Biochemist: The target is the FaeA-like protein from Pantoea: MKNLAYKIQCEAKWNQLQETEKKPKMKDVMMCLIKRQAEGIMTRDVADECDMSIYAARNWLLKLENNGLLKKEPGRKSCKWFIL

The starting minibinder is: GMRDVIRRLREALAGDPAASSLFEAVLSRALRRGRARTASGLAEELISVLFEIFSENVDRLSPREREELARAFRKAIREMYRIGQEAKAAEEAQ

Predicted complex (target, then binder):
């Protein structure tokens, strides 16, 4: 816990020196899931809402799953994702 | 108002030291920028800054630290979204 808080604080100081607004596709994708927390969202619907290819949407969703923020619904053929 | 959003978020996250620490870092940056003008606007800015801080830190963390950040992130963003939606609804009812 102390190490995590320290690392976050240190990184914030560095970013103050590089003040630039960024609008990452990661945020757009995660907001789709947050709005649909109970029902989940299909990869296709993320692609449509975020104006990206289904392939790009799947890649973002996989990256977010790898980071521990969401998961794919259990099942081999599922294309649905839920915020953890 | 904005003070109420801050108080409610502190209360909601108080039982979780990692989520509380993450929230305070997010809040400090958001207040320093001074973009928020309304309670719902503050909640939106907090969410935006939360993603900034997450993106800036996640790649340099160990797997264990990343898991802790992700858990704290998920708790924080859920509360920010809920409280933000409540603030937005209250503002629209006026």
């Amino acid at each position: 816990m102390k190490n995590l808080a320290y690392k976050i604080q240190c990184e914030a100081k560095w970013n103050q020196l590089q003040e630039t607004e960024k609008k990452p596709k990661m945020k757009d994708v995660m907001m789709c899931l947050i709005k649909r927390q109970a029902e989940g969202i299909m990869t296709r619907d993320v692609a449509d809402e975020c104006d990206m290819s289904i392939y790009a949407a799947r890649n973002w969703l996989l990256k977010l799953e790898n980071n521990g923020l969401l998961k794919k619904e259990p099942g081999r053929k599922s294309c649905k994702w839920f915020i953890l | 108002g904005m003070r109420d959003v801050i108080r409610r978020l502190r209360e909601a996250l108080a039982g979780d030291p990692a989520a509380s620490s993450l929230f305070e870092a997010v809040l400090s940056r958001a207040l320093r920028r001074g973009r928020a003008r309304t309670a719902s606007g503050l909640a939106e800015e907090l969410i935006s800054v939360l993603f900034e801080i997450f993106s800036e830190n996640v790649d340099r963390l160990s797997p264990r630290e990343r898991e802790e950040l992700a858990r704290a992130f998920r708790k924080a963003i859920r509360e920010m979204y809920r409280i933000g939606q409540e603030a937005k609804a209250a503002e629209e009812a006026q």

All structures and binding effects here come from computation rather than experiment.

The first round makes the binder substitutions Ile47→Val/Leu69→Met. What happens?

Structural biologist: Ile47, in helix 3, grazes target Met31; Leu69, in helix 4, grazes target Leu4 and Ile8. The variant ranks worse than the start. No reliable pose emerges, so the cause is unclear.

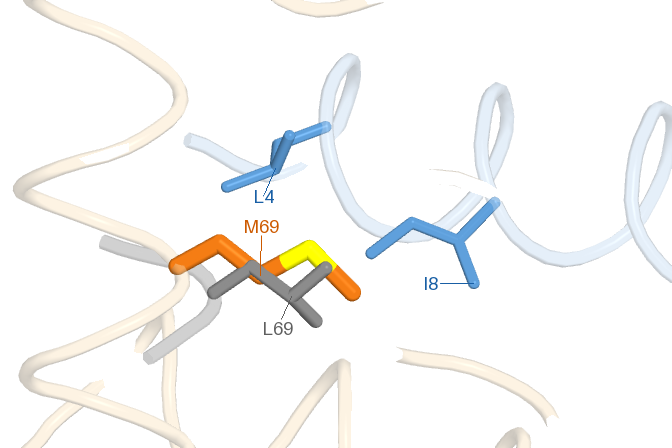
Leu69→Met beside target Leu4 and Ile8, with the old side chain gray, the new orange and target residues blue. The close-ups each come from a single predicted structure, whose polar contacts are dashed; the text goes by what most predictions agree on, which may be fewer bonds.

Biochemist: And Glu68→Met/Phe73→Met, in helix 4?

Structural biologist: Glu68 rests on target Met1 and Leu4, Phe73 on target Leu69. The pair is predicted to weaken binding. Placement is uncertain, but flexible methionine may replace a rigid ring poorly.

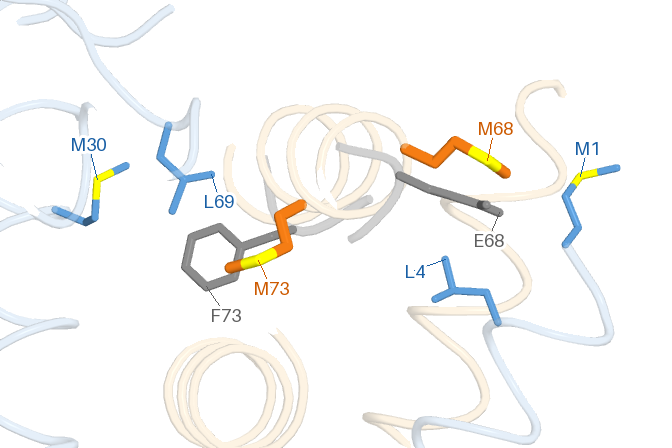
Glu68→Met/Phe73→Met with target Met1, Leu4, Met30 and Leu69.

Biochemist: What about Ala25→Leu/Phe54→His/Phe73→Glu, across helices 2, 3 and 4?

Structural biologist: Ala25 brushes target Ile8. Both phenylalanines contact target Leu69, with Phe54 also reaching Met26 and Asn67. This ranks far worse, without a dependable pose. Polar replacements probably suit that greasy patch badly.

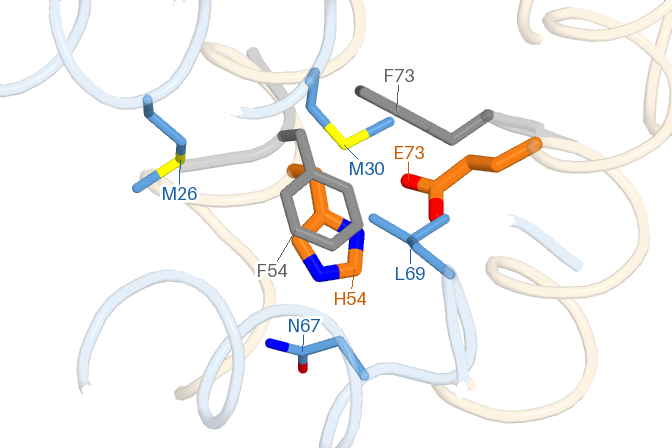
Phe54→His/Phe73→Glu with target Met26, Met30, Asn67 and Leu69.

Biochemist: How does Phe51→Val/Ile77→Leu fare?

Structural biologist: Phe51, in helix 3, lies against target Met26, Lys27 and Met30; Ile77, in helix 4, against target Ile34. The variant is predicted to bind more tightly and becomes the best design so far. Val51 contacts target Lys27, Met30 and Met31, Leu77 adds target Ile83, and binder Glu52 gains a salt bridge to Lys27. The smaller valine may let the helices settle better, though either substitution could be responsible.

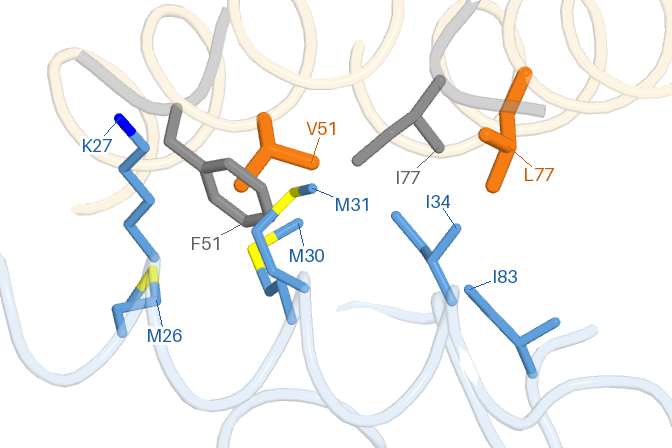
Phe51→Val/Ile77→Leu with target Lys27, Met30, Met31, Ile34 and Ile83.

Biochemist: From there, Phe54→Arg/Asn57→His/Arg60→Leu, in helix 3?

Structural biologist: Phe54 covers target Met26, Met30 and Leu69, Asn57 skims target Ile8, Glu11 and Ala12, and Arg60 pairs with that glutamate. Binding is predicted to weaken greatly. No pose is trustworthy, but putting charge against hydrophobic residues and removing a salt bridge could both hurt.

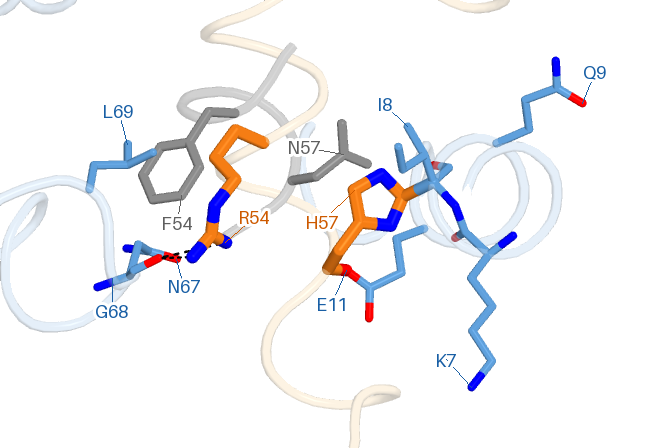
Phe54→Arg/Asn57→His with target Ile8, Glu11, Asn67 and Leu69.

Biochemist: And Val51→Leu/Asn57→Asp/Leu77→Met?

Structural biologist: Val51 and Leu77 meet the target surface around Met30 and Ile34, while Asn57 sits loosely near target Glu11. These are predicted to be very damaging together. The geometry is unresolved; crowding by leucine or repulsion between acids might contribute.

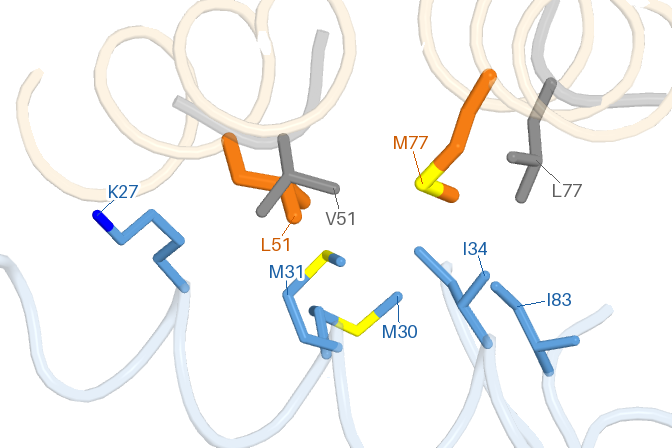
Val51→Leu/Leu77→Met with target Lys27, Met30, Ile34 and Ile83.

Biochemist: What does Phe54→Tyr/Arg78→Leu do?

Structural biologist: Phe54 contacts target Met26, Met30 and Leu69; Arg78, in helix 4, hydrogen-bonds to target Leu84's backbone. The pair is predicted to diminish binding. In a shifted pose, Tyr54 hydrogen-bonds to target Asn67, while Leu78 only grazes target Gln37. Losing arginine's backbone bond may outweigh the new one.

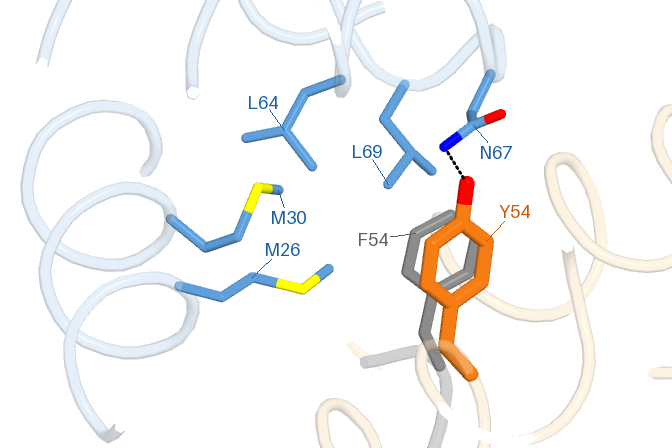
Phe54→Tyr with target Met26, Met30, Asn67 and Leu69.

Biochemist: Next, Arg29→Ile/Ile47→Asn/Tyr81→His, in helices 2, 3 and 4?

Structural biologist: Arg29 scarcely reaches target Ala12, Ile47 meets target Ile34, and Tyr81 target Gln37. The result ranks far worse. Ile29 lies against target Ala12 and Gln16, and the others keep their partners, but binder Phe54 and Val58 lose target Met26. Polar asparagine is probably a poor neighbor for Ile34.

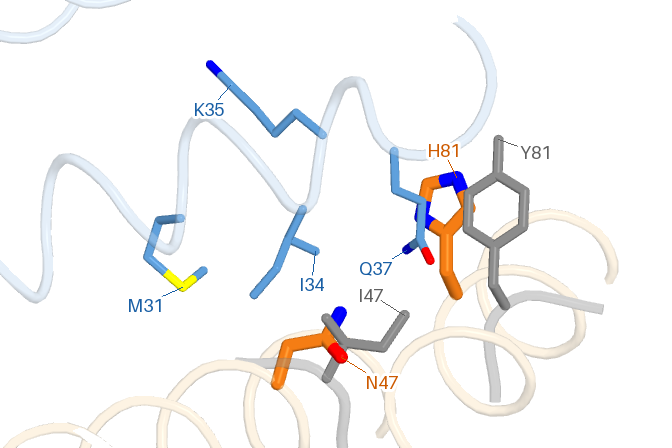
Ile47→Asn/Tyr81→His with target Met31, Ile34, Lys35 and Gln37.

Biochemist: How about Ala18→Gln/Asp59→Met?

Structural biologist: Ala18, in helix 2, touches target Met1; Asp59, in helix 3, forms a salt bridge with target Lys63. This variant is predicted to bind much more weakly. Gln18 meets target Leu4, and Met59 target Met26 and Lys63. That packing may not repay losing both the salt bridge and binder Arg78's bond to target Leu84.

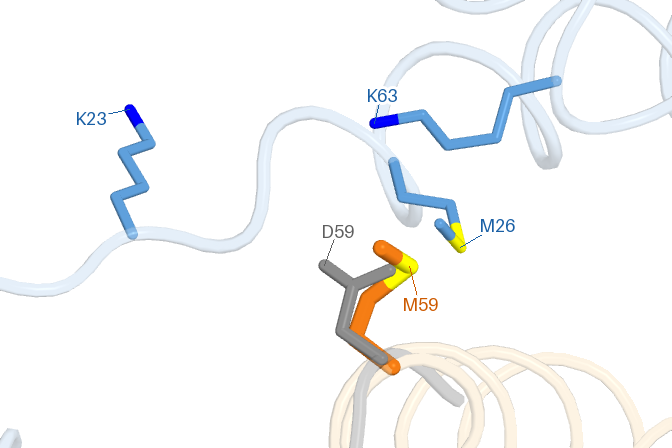
Asp59→Met with target Lys23, Met26 and Lys63.

Biochemist: And Ser48→Thr/Val51→Glu, in helix 3?

Structural biologist: Ser48 brushes target Lys27 and Met31; Val51 contacts both, plus Met30. The pair is predicted to be tolerated, ranking about level, and is not kept. The binder shifts, Thr48 hydrogen-bonds to target Lys27, and Glu51 lies along target Met26 and Lys27, perhaps offsetting binder Glu52's lost salt bridge.

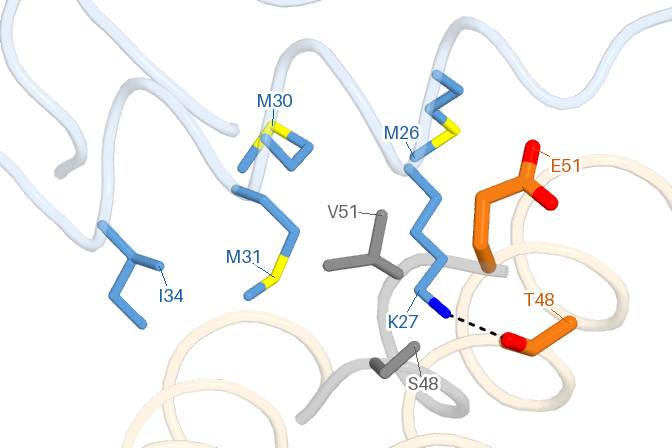
Ser48→Thr/Val51→Glu with target Met26, Lys27, Met30 and Met31.

Biochemist: In the same helix, Ile47→Met/Glu52→Asp?

Structural biologist: Ile47 rests on target Ile34, and Glu52 pairs with target Lys27. This ranks worse. Asp52 keeps the salt bridge, but Met47 hardly reaches Ile34, and binder Phe54 and Val58 leave target Met26, suggesting looser hydrophobic packing.

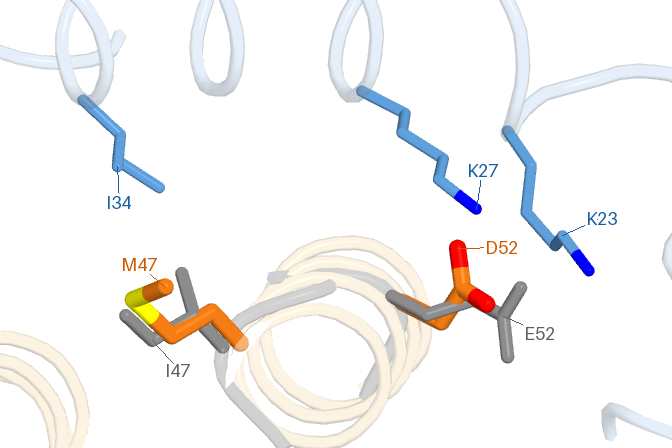
Ile47→Met/Glu52→Asp with target Lys23, Lys27 and Ile34.

Biochemist: What comes of Arg32→Gln/Leu61→His?

Structural biologist: Arg32, in helix 2, has no consistent target partner; Leu61, in a loop, touches target Leu4. Predicted binding diminishes sharply. Gln32 remains unengaged, and His61 hydrogen-bonds to target Glu11. The contacts don't explain so large a drop.

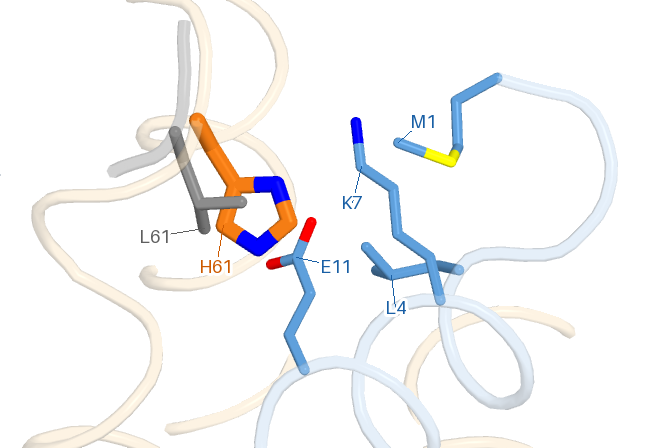
Leu61→His with target Leu4, Lys7 and Glu11.

Biochemist: And Ser48→Asp/Asn57→Leu/Glu65→Tyr?

Structural biologist: Ser48 and Asn57 make glancing contacts around target Lys27 and Ile8, respectively; Glu65, in helix 4, forms a salt bridge with target Lys7. The combination ranks far worse. Asp48 pairs with target Lys27, Leu57 meets target Ile8 and Glu11, and Tyr65 target Leu4 and Lys7. However, the binder shifts, losing Ile47 and Val51's hold on target Met30, Met31 and Ile34, which may cost more than these contacts return.

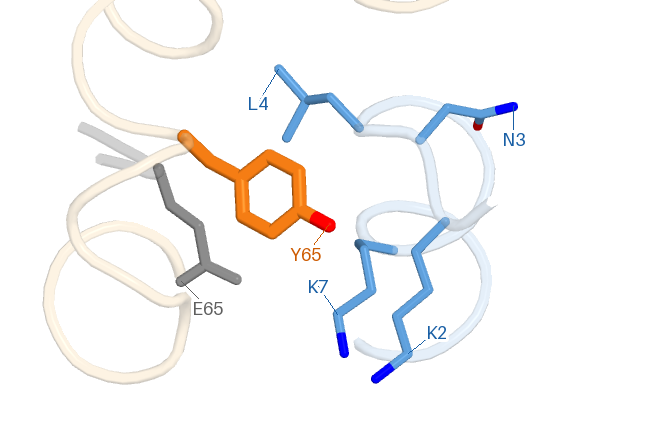
Glu65→Tyr with target Leu4 and Lys7.

Biochemist: What about Leu61→Gln/Arg66→Met?

Structural biologist: Leu61 contacts target Leu4, and Arg66, in helix 4, grazes target Asn67. The pair is predicted to boost binding, giving a new best design so far. Gln61 hydrogen-bonds to target Lys7, and Met66 settles against Asn67. The pose shifts, adding backbone hydrogen bonds from binder Ser55 and Val58 to target Lys23. These may explain the gain, despite binder Arg78 losing its bond.

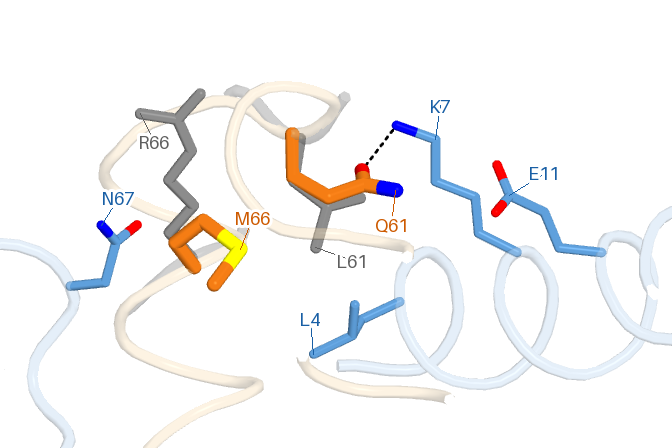
Leu61→Gln/Arg66→Met with target Leu4, Lys7 and Asn67.

Biochemist: On that design, Leu22→Glu/Val58→Asp/Ala70→Ser, in helices 2, 3 and 4?

Structural biologist: Leu22 touches target Ile8, Val58 target Lys23, Met26, Lys63 and Asn67, and Ala70 target Gly68. The set is predicted to be severely damaging. No convincing pose emerges; stripping water from two new carboxylates may be too costly.

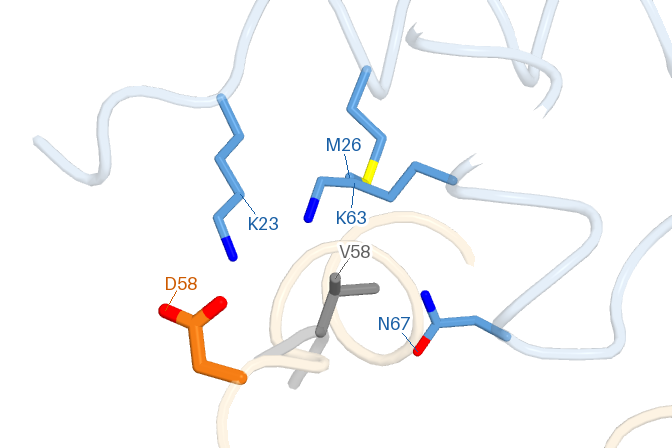
Val58→Asp, laid onto the earlier design's pose, with target Lys23, Met26, Lys63 and Asn67.

Biochemist: How does Asp59→His/Arg78→Ile compare?

Structural biologist: Asp59 pairs with target Lys63, while Arg78 now only brushes target Leu84. It ranks far worse. The binder shifts, His59 finds no steady partner, and Ile78 meets target Ile34. Both variants replacing Asp59 suffer, suggesting its salt bridge matters in these poses, though neither isolates it.

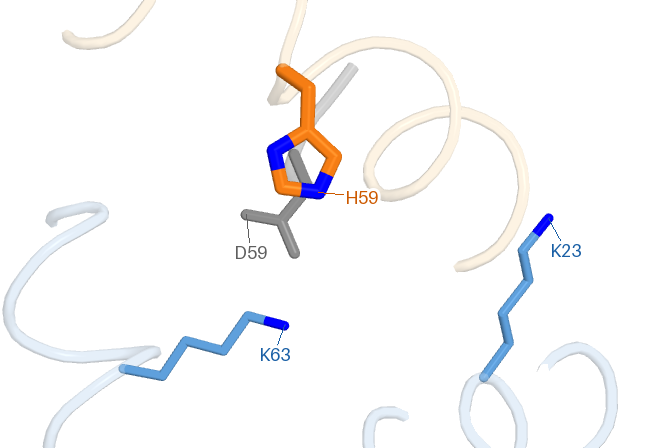
Asp59→His with target Lys23 and Lys63.

Biochemist: And Phe54→Tyr/Ser55→Glu/Met66→Arg?

Structural biologist: Phe54 contacts target Met30 and Leu69, neighboring Ser55 target Lys23 and Met26, and Met66 target Asn67. These substitutions are predicted to strengthen binding and are kept. In a different pose, Tyr54 lies against target Met26 and Leu69 and hydrogen-bonds to Asn67, Glu55 touches Met26, and Arg66 disengages. Tyrosine may help by combining packing with a polar bond, but it ranks worse alongside Arg78→Leu, so context seems to matter.

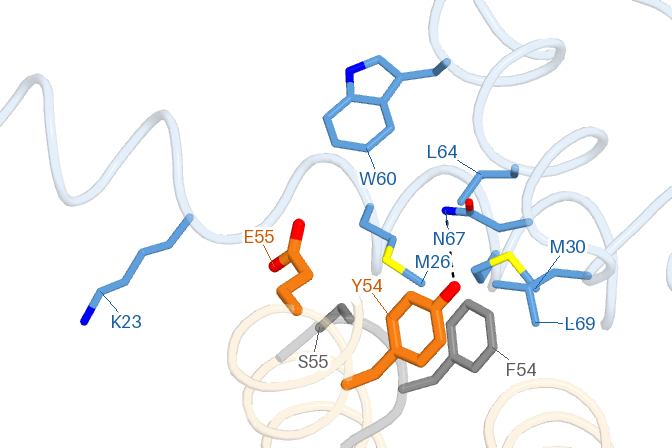
Phe54→Tyr/Ser55→Glu with target Lys23, Met26, Asn67 and Leu69.

Biochemist: Which design ranks highest overall?

Structural biologist: That one, which ranks far better than the start and has a confidently predicted interface. It carries Phe51→Val/Phe54→Tyr/Ser55→Glu/Leu61→Gln/Ile77→Leu: GMRDVIRRLREALAGDPAASSLFEAVLSRALRRGRARTASGLAEELISVLVEIYEENVDRQSPREREELARAFRKALREMYRIGQEAKAAEEAQ

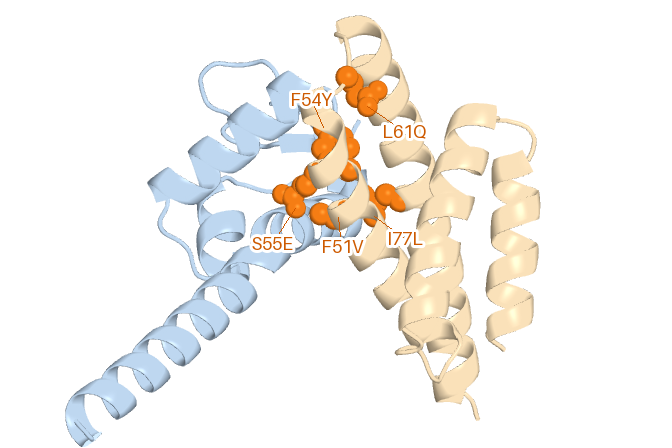
The final complex, with the target pale blue, the binder pale orange and side chains differing from the start as orange spheres.

Biochemist: So what does this target want from a binder?

Structural biologist: The predictions favor hydrophobic side chains on helices 3 and 4 covering target Met26, Met30, Met31, Ile34 and Leu69. On the binder, that means aliphatic Ile47, Val51 and Leu77, with aromatic rings at 54, 73 and 81. Hydrogen bonds complete the interface: Ser48 to target Lys27, Tyr54 to target Asn67, Arg74 to target Gly68's backbone, and both Arg74 and Arg78 to target Leu84's backbone.

They disfavor variants that put charge at binder positions 54, 58 or 73, make 47 polar, or give up Asp59 or Arg78, although glutamate at 51 is tolerated alongside Thr48. Because the substitutions always come in groups, each single-position preference remains an inference.